Side-chain replacements in a minibinder against ribosomal protein uS17

The target, small ribosomal subunit protein uS17: MSERNQRKVYQGRVVSDKMDKTITVVVETYKKHTLYGKRVKYSKKFKAHDENNQAKIGDIVKIMETRPLSATKRFRLVEVVEEAVII

The starting minibinder, 93 residues long: SEEDMLELLLELFDSAQARFRAVAEADDASEAALYATLLEIRADIDRRIAESGLSPDHARELQGIADDFVNRFYSKFLKAVRRRMRERAARQQ

Structure prediction before any mutation:
Amino acid sequence: MSERNQRKVYQGRVVSDKMDKTITVVVETYKKHTLYGKRVKYSKKFKAHDENNQAKIGDIVKIMETRPLSATKRFRLVEVVEEAVII
Amino acid sequence: SEEDMLELLLELFDSAQARFRAVAEADDASEAALYATLLEIRADIDRRIAESGLSPDHARELQGIADDFVNRFYSKFLKAVRRRMRERAARQQ
């Protein structure tokens, strides 16, 4: 196993789509740090490229690590897993 | 912290959506009930941010994001309520 085969794929909620071709995604992860060995939620925020402005605020999406597109944008949209608002 | 802001954001998002959905799906759904719900949700969000202990920068960021998703939810559920009211009126003719 080498680092060259590893790319980070996350699933999270789109919390901002105000910027053209850019979404902000909140990913929940878990760390095992507690006194009781319980998993503790840990949230991270990532910016991802959305070439077609496909994802909307509230959607559940998959994002994948890519070459840096800007100082803060290091991910791209892979797919919309669930649309946020289904009436 | 940013983590605290993001946790509260997700709670507010889920709560707002569920509250709007419940009102919009009620048998007696109406625009007035939905608007009253909007006002309640806005007041609740303001209160929860004020009670959160977030930094001023994080509070402003959260408020902006919340305003956006609350307005988007209201717009979508308003369309659904209007459609249901038209359907009820048509069946009475």
């Amino acid at each position: 196993m080498s680092e060259r085969n590893q790319r980070k794929v996350y699933q999270g909620r789109v919390v901002s789509d105000k910027m053209d071709k850019t979404i902000t995604v909140v990913v929940e992860t878990y760390k095992k740090h507690t006194l009781y060995g319980k998993r503790v939620k840990y949230s991270k925020k990532f910016k991802a490229h959305d070439e077609n402005n496909q994802a909307k605020i509230g959607d559940i999406v998959k994002i994948m690590e890519t070459r840096p597109l800007s100082a803060t944008k290091r991910f791209r949209l892979v797919e919309v897993v669930e649309e946020a608002v289904i009436i | 912290s940013e983590e605290d802001m993001l946790e509260l954001l997700l709670e507010l998002f889920d709560s707002a959506q569920a509250r709007f959905r419940a009102v919009a799906e009620a048998d007696d759904a109406s625009e007035a009930a939905l608007y009253a719900t909007l006002l309640e949700i806005r007041a609740d969000i303001d209160r929860r941010i004020a009670e959160s202990g977030l930094s001023p920068d994080h509070a402003r960021e959260l408020q902006g994001i919340a305003d956006d998703f609350v307005n988007r939810f209201y717009s979508k559920f308003l369309k659904a309520v209007r459609r249901r009211m038209r359907e009820r009126a048509a069946r009475q003719q």

The site spans the target's strands and nearby loops, where hydrophobic V15, V26, I57 and the tail from A84 to I87 mix with charged R13, D17, K18 and K45. The binder meets it with helices 1 and 3. All structures and binding outcomes here are computed predictions, not measurements.

Each step alters the reference, meaning the best design so far, and is compared with it. Replacements carry forward only when they improve on it. Below, residues belong to the binder unless marked as the target's.

1. Could I65Y weaken the interaction with the target? Unlikely; it is predicted to strengthen it greatly. On helix 3, isoleucine only grazes target V15, whereas tyrosine rests against target V15 and S16. The larger ring probably covers strand surface that isoleucine leaves open. This variant becomes the reference.

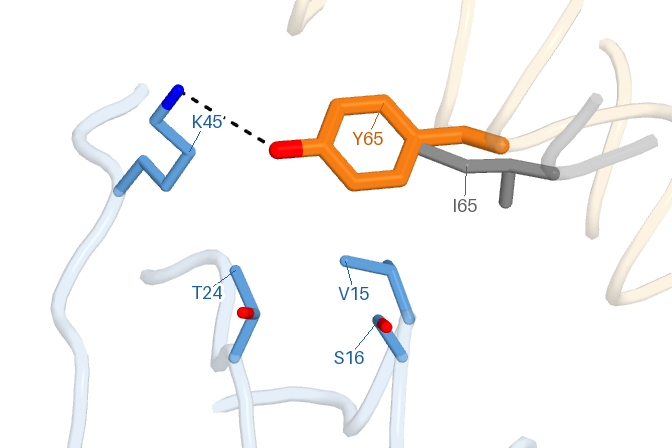
I65Y, with the old side chain in gray, the new one in orange, and target V15, S16, T24 and K45 in blue. Each close-up shows one of several predicted models, with close polar atoms joined by dashes; the description keeps to bonds found in a majority of the models.

2. F13K with E25Y: keep or toss, binding-wise? Toss; predicted binding worsens sharply. On helix 1, F13 lies against target R13, I57 and G58, while E25 skims the target's tail. The variant cannot be placed reliably, so its contacts are unknown. Trading a ring for a positive charge beside target R13 is a plausible cause, though neither replacement is tested alone.

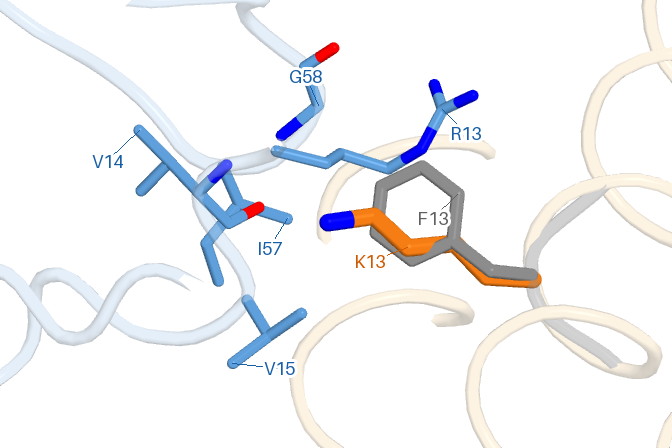
F13K overlaid on the reference pose, near target R13, V15, I57 and G58.

3. Good or bad for binding: D14Q with D68W? Bad, by prediction. D14 on helix 1 and D68 on helix 3 form salt bridges with target R13 and K18, respectively. Glutamine hardly reaches target R13. Tryptophan meets target S16 and K18 and hydrogen-bonds to target D17, but this apparently cannot repay the lost charge pairs.

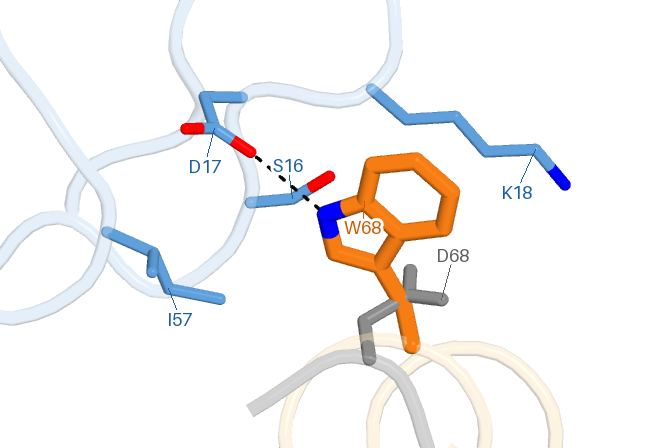
D68W beside target S16, D17, K18 and I57.

4. Could F69M loosen the binder's hold? Unlikely; the prediction is a firmer one. Both side chains, on helix 3, only brush target I57, so the gain may be indirect. Methionine's flexibility perhaps lets the helices settle: Q17 now hydrogen-bonds to target R13 and touches target A84, and F73 reaches target G58. F69M joins the reference.

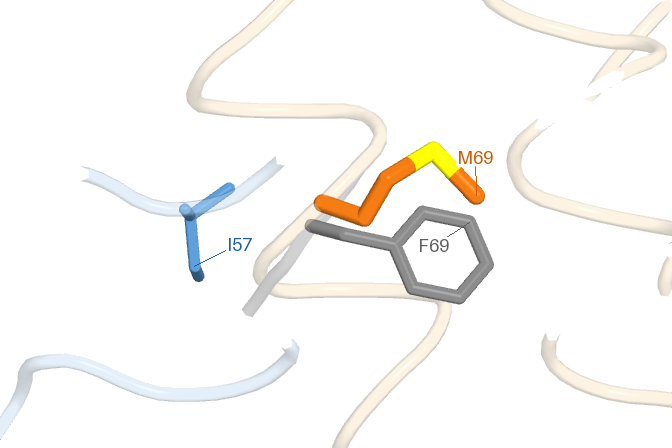
F69M next to target I57.

5. D68W with F73K: keep or toss? Toss; modelled binding is far worse, and no dependable pose emerges. Helix 3 gives up both the salt bridge to target K18 and the ring that covers target G58 and A84. D68W accompanies a smaller loss in step 3, which casts suspicion on F73K without isolating it.

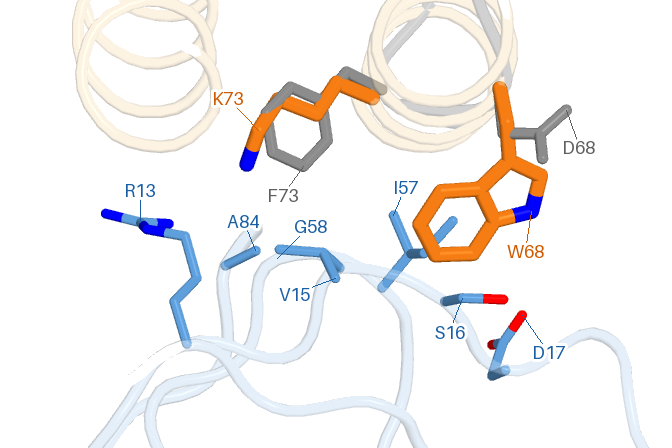
D68W and F73K overlaid on the reference pose, near target S16, D17, G58 and A84.

6. Is E7Q good or bad for binding? Neither, as predicted. Glutamate on helix 1 sits at the fringe of target K41 and S43, and glutamine leans more fully on target K41. The negative charge seems dispensable here, and the reference stands.

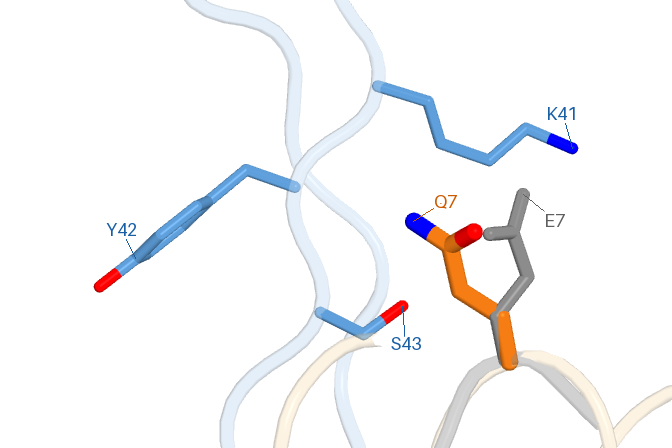
E7Q near target K41, Y42 and S43.

7. Could R72N weaken the interaction? Unlikely; it is expected to stay similar. Asparagine on helix 3 keeps arginine's contact with target I57 but loses the salt bridge to target D17, and Q17 slips off target A84. This particular charge pair appears to add little.

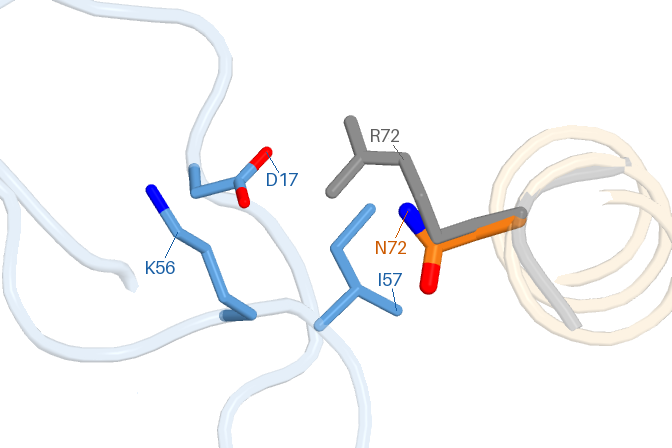
R72N with target D17, K56 and I57.

8. L6Q: keep or toss, binding-wise? Toss; computed binding falls steeply. Leucine on helix 1 nestles among target V26, S43, K44 and K45, while the variant has no trustworthy placement. A polar amide probably cannot replace leucine's hydrophobic fit against these strands.

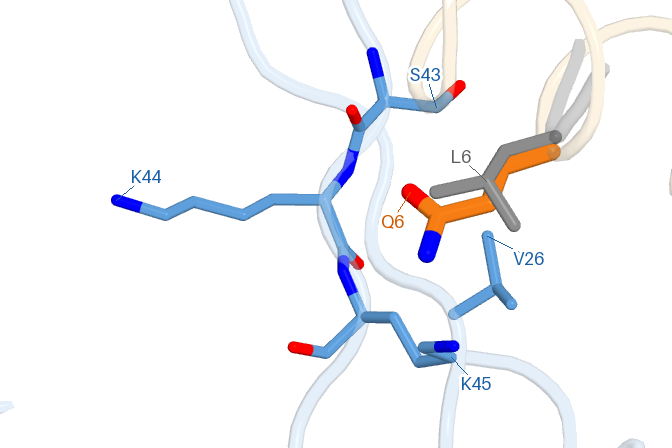
L6Q overlaid on the reference pose, among target V26, S43, K44 and K45.

9. Good or bad for binding: A80S with R83W? Neither, in the prediction. On helix 3, A80 touches target I87 and R83 hydrogen-bonds to its backbone. Serine merely grazes target I86, tryptophan finds no lasting partner, and F77 also leaves target I87. These contacts with the target's tip seem expendable.

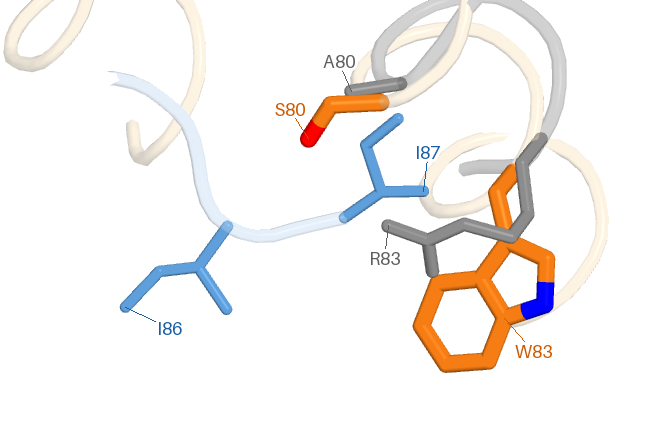
A80S and R83W beside target I86 and I87.

10. Could E2W with L6I weaken the interaction? Yes, the predicted weakening is large. On helix 1, tryptophan lies along target S43 to K45 but forfeits the salt bridge to target K45. Isoleucine retains target V26 and S43 while losing target K44 and K45. Hydrogen bonds from Q17 and R21 to the target also vanish. Either replacement could be responsible.

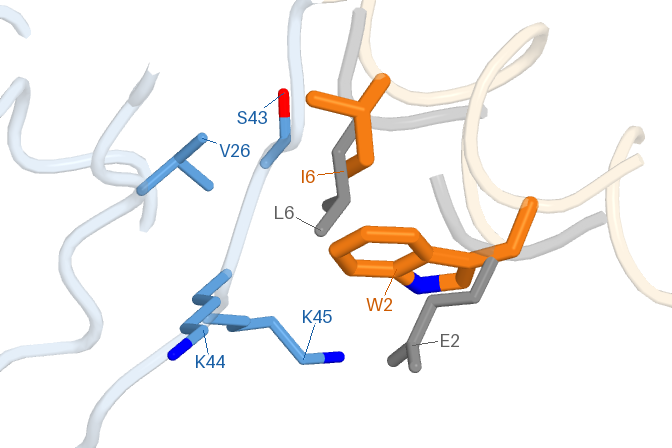
L6I and E2W against target V26, S43, K44 and K45.

11. L9I with R72Y: keep or toss? Either; predicted binding is about the same. Isoleucine on helix 1 meets target V15 as leucine does. Tyrosine leaves target D17 and I57 for target K56, while M69 closes on target I57 and F73 on target V85, perhaps compensating. The reference is unchanged.

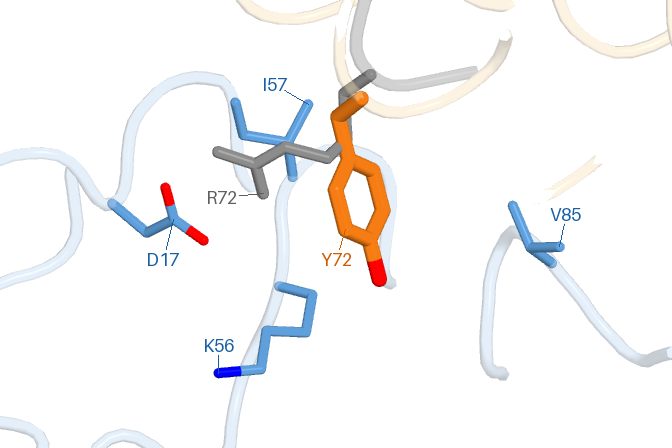
R72Y near target D17, K56, I57 and V85.

12. Is E25W good or bad for binding? Neither, as modelled. This helix 1 position exchanges a glancing contact with target I87 for one with target I86, and R83 takes over from F77 against target I87. Position 25 is probably too peripheral for added bulk to help.

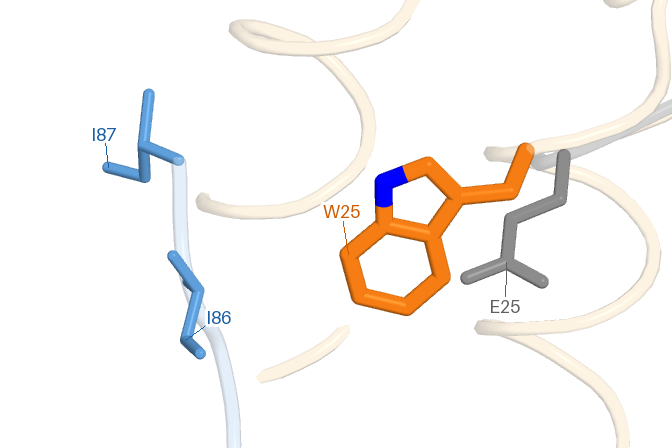
E25W next to target I86 and I87.

13. Could L9A weaken the interaction? Unlikely; computed binding stays similar. Alanine is too short to hold leucine's contact with target V15, but M69 gains target I57 and F73 gains target V85. Y65 also covers target V15 in the reference, which may make leucine redundant.

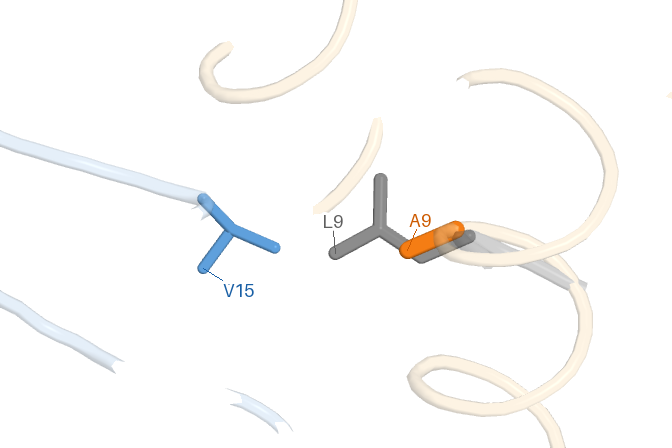
L9A beside target V15.

14. Y65F: keep or toss, binding-wise? Either; little change is predicted. Phenylalanine sits on target V15 and S16 just as tyrosine does, suggesting that the gain in step 1 comes from the ring and owes little to the hydroxyl. The reference retains tyrosine.

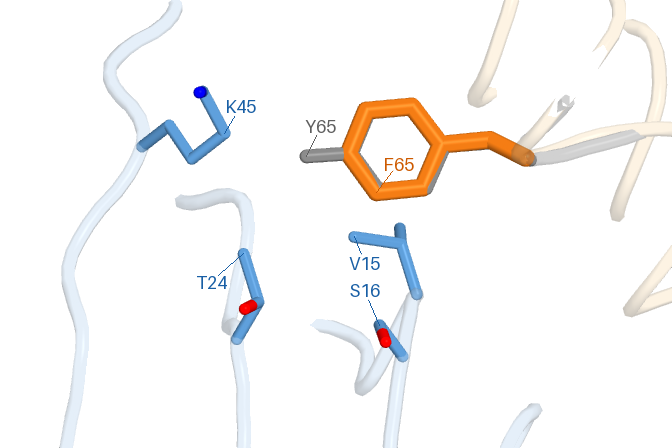
Y65F with target V15, S16, T24 and K45.

15. Good or bad for binding: E3N with A80I? Good, by prediction. Asparagine on helix 1 preserves the contact with target Y42 and adds a hydrogen bond to the backbone of target S43. Isoleucine offers target I87 more hydrophobic surface than alanine. Nearby, K76 reaches target I87 as F77 leaves it, and F73 gains target V85. The credit cannot be divided, and both replacements enter the reference.

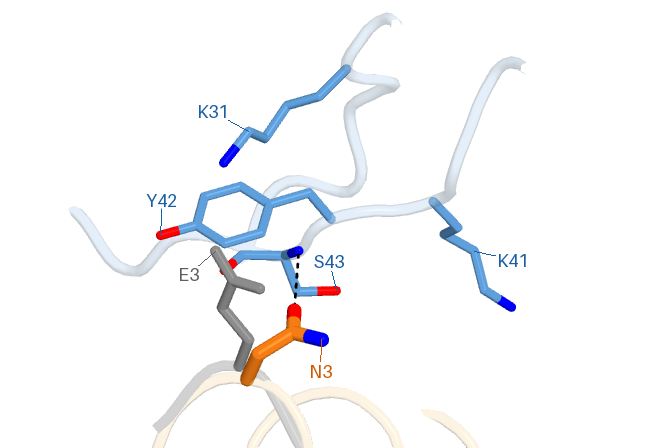
E3N near target K31, K41, Y42 and S43.

16. Could F13I weaken the interaction? Unlikely; it is predicted to hold steady. Phenylalanine spans target R13, V15, I57 and G58, whereas isoleucine reaches only target R13, to which Q17 loses its hydrogen bond. The thinner contacts do not explain the outcome, though staying hydrophobic may be enough here.

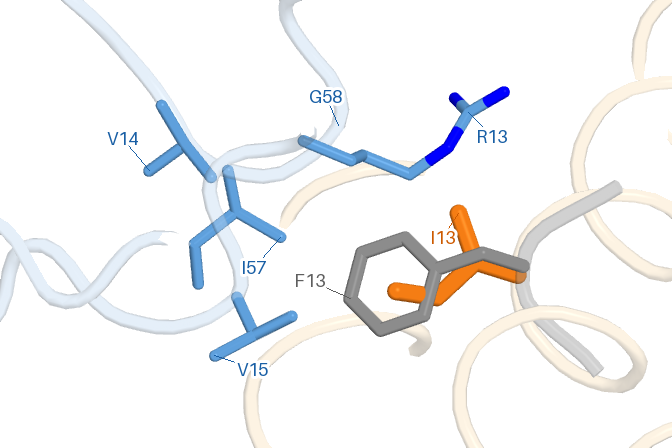
F13I among target R13, V15, I57 and G58.

17. N3H: keep or toss? Either; modelled binding hardly moves. Histidine reproduces both the contact with target Y42 and the hydrogen bond to the backbone of target S43, which probably makes it a fair substitute. Y65 loses a hydrogen bond to target K45 at no evident cost. Asparagine stays in the reference.

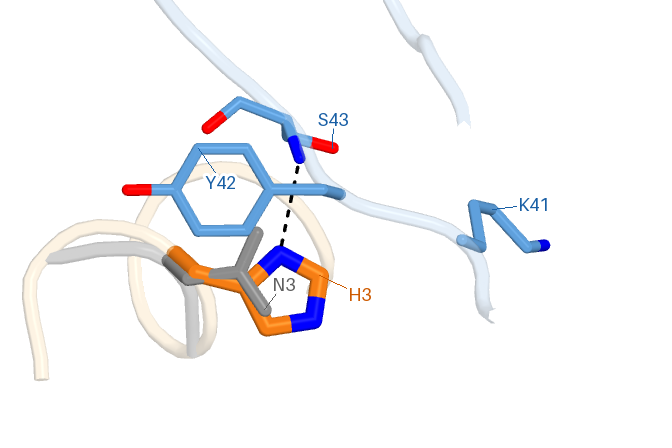
N3H beside target K41, Y42 and S43.

18. Good or bad for binding: L9I with L10Y? Bad, as computed. Position 9 still meets target V15, and its helix 1 neighbor still meets target R13, V26 and E28, so the contacts offer no explanation. Since position 9 tolerates change in steps 11 and 13, tyrosine's bulk is the likelier problem.

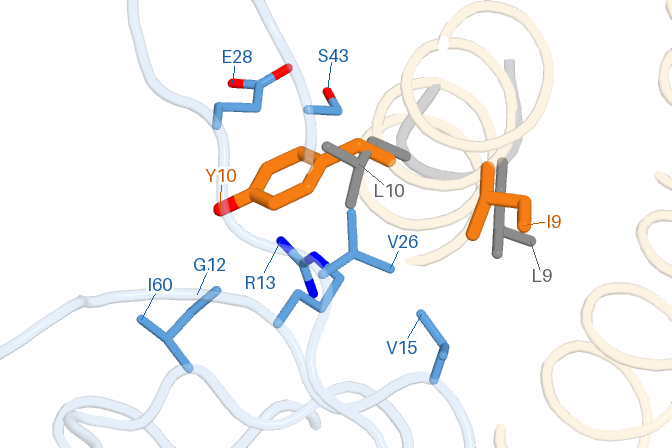
L10Y and L9I against target R13, V15, V26 and E28.

19. Could E61D with F77I weaken the interaction? Yes, it is expected to weaken it severely. On helix 3, E61 forms a salt bridge with target K45 and F77 rests on target V85. Neither smaller side chain keeps a stable contact, and F73 also lifts away from target G58 and A84. Lost reach is a plausible cause at either position.

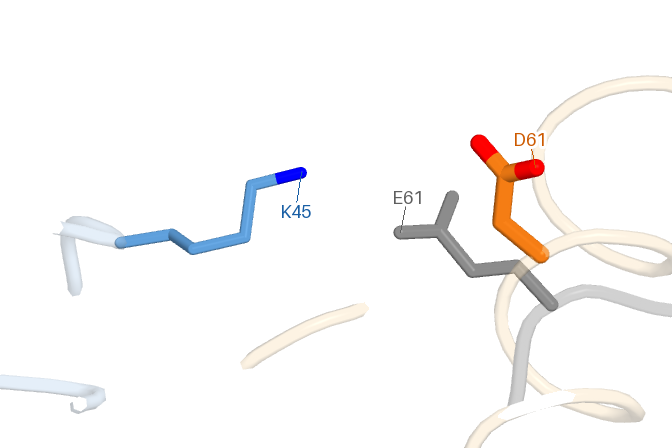
E61D next to target K45.

The best design overall is the reference from step 15, carrying E3N, I65Y, F69M and A80I. Its interface is modelled with confidence, and it is predicted to bind far better than the start.

Its sequence: SENDMLELLLELFDSAQARFRAVAEADDASEAALYATLLEIRADIDRRIAESGLSPDHARELQGYADDMVNRFYSKFLKIVRRRMRERAARQQ

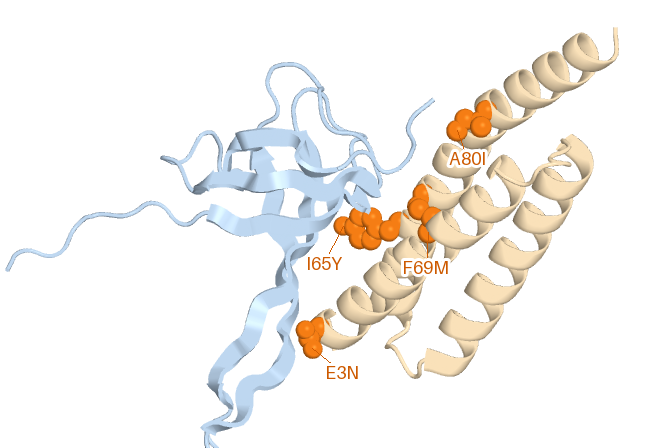
The whole final complex, with the target pale blue, the binder pale orange, and side chains that differ from the start as orange spheres.

Against this target, the predictions favor a hydrophobic center laid across the strands. The clearest preferences are leucine at position 6, against target V26 and S43 to K45, and an aromatic ring at 65, over target V15 and S16. Methionine is favored over phenylalanine at 69, and either phenylalanine or isoleucine serves at 13.

Paired replacements give less certain support to leucine at 10, phenylalanines at 73 and 77, isoleucine at 80 beside the target's tail, and asparagine or histidine at 3 to bond with the backbone of target S43. They also favor keeping the acidic side chains that face the target's positive ones: E2 and E61 for target K45, D14 for target R13, and D68 for target K18.

Positions 7, 9, 25, 72 and 83 look tolerant. The predictions argue against a polar side chain at 6 and, more tentatively, against lysine at 13 or 73, extra bulk at 10, and shorter side chains at 61 or 77.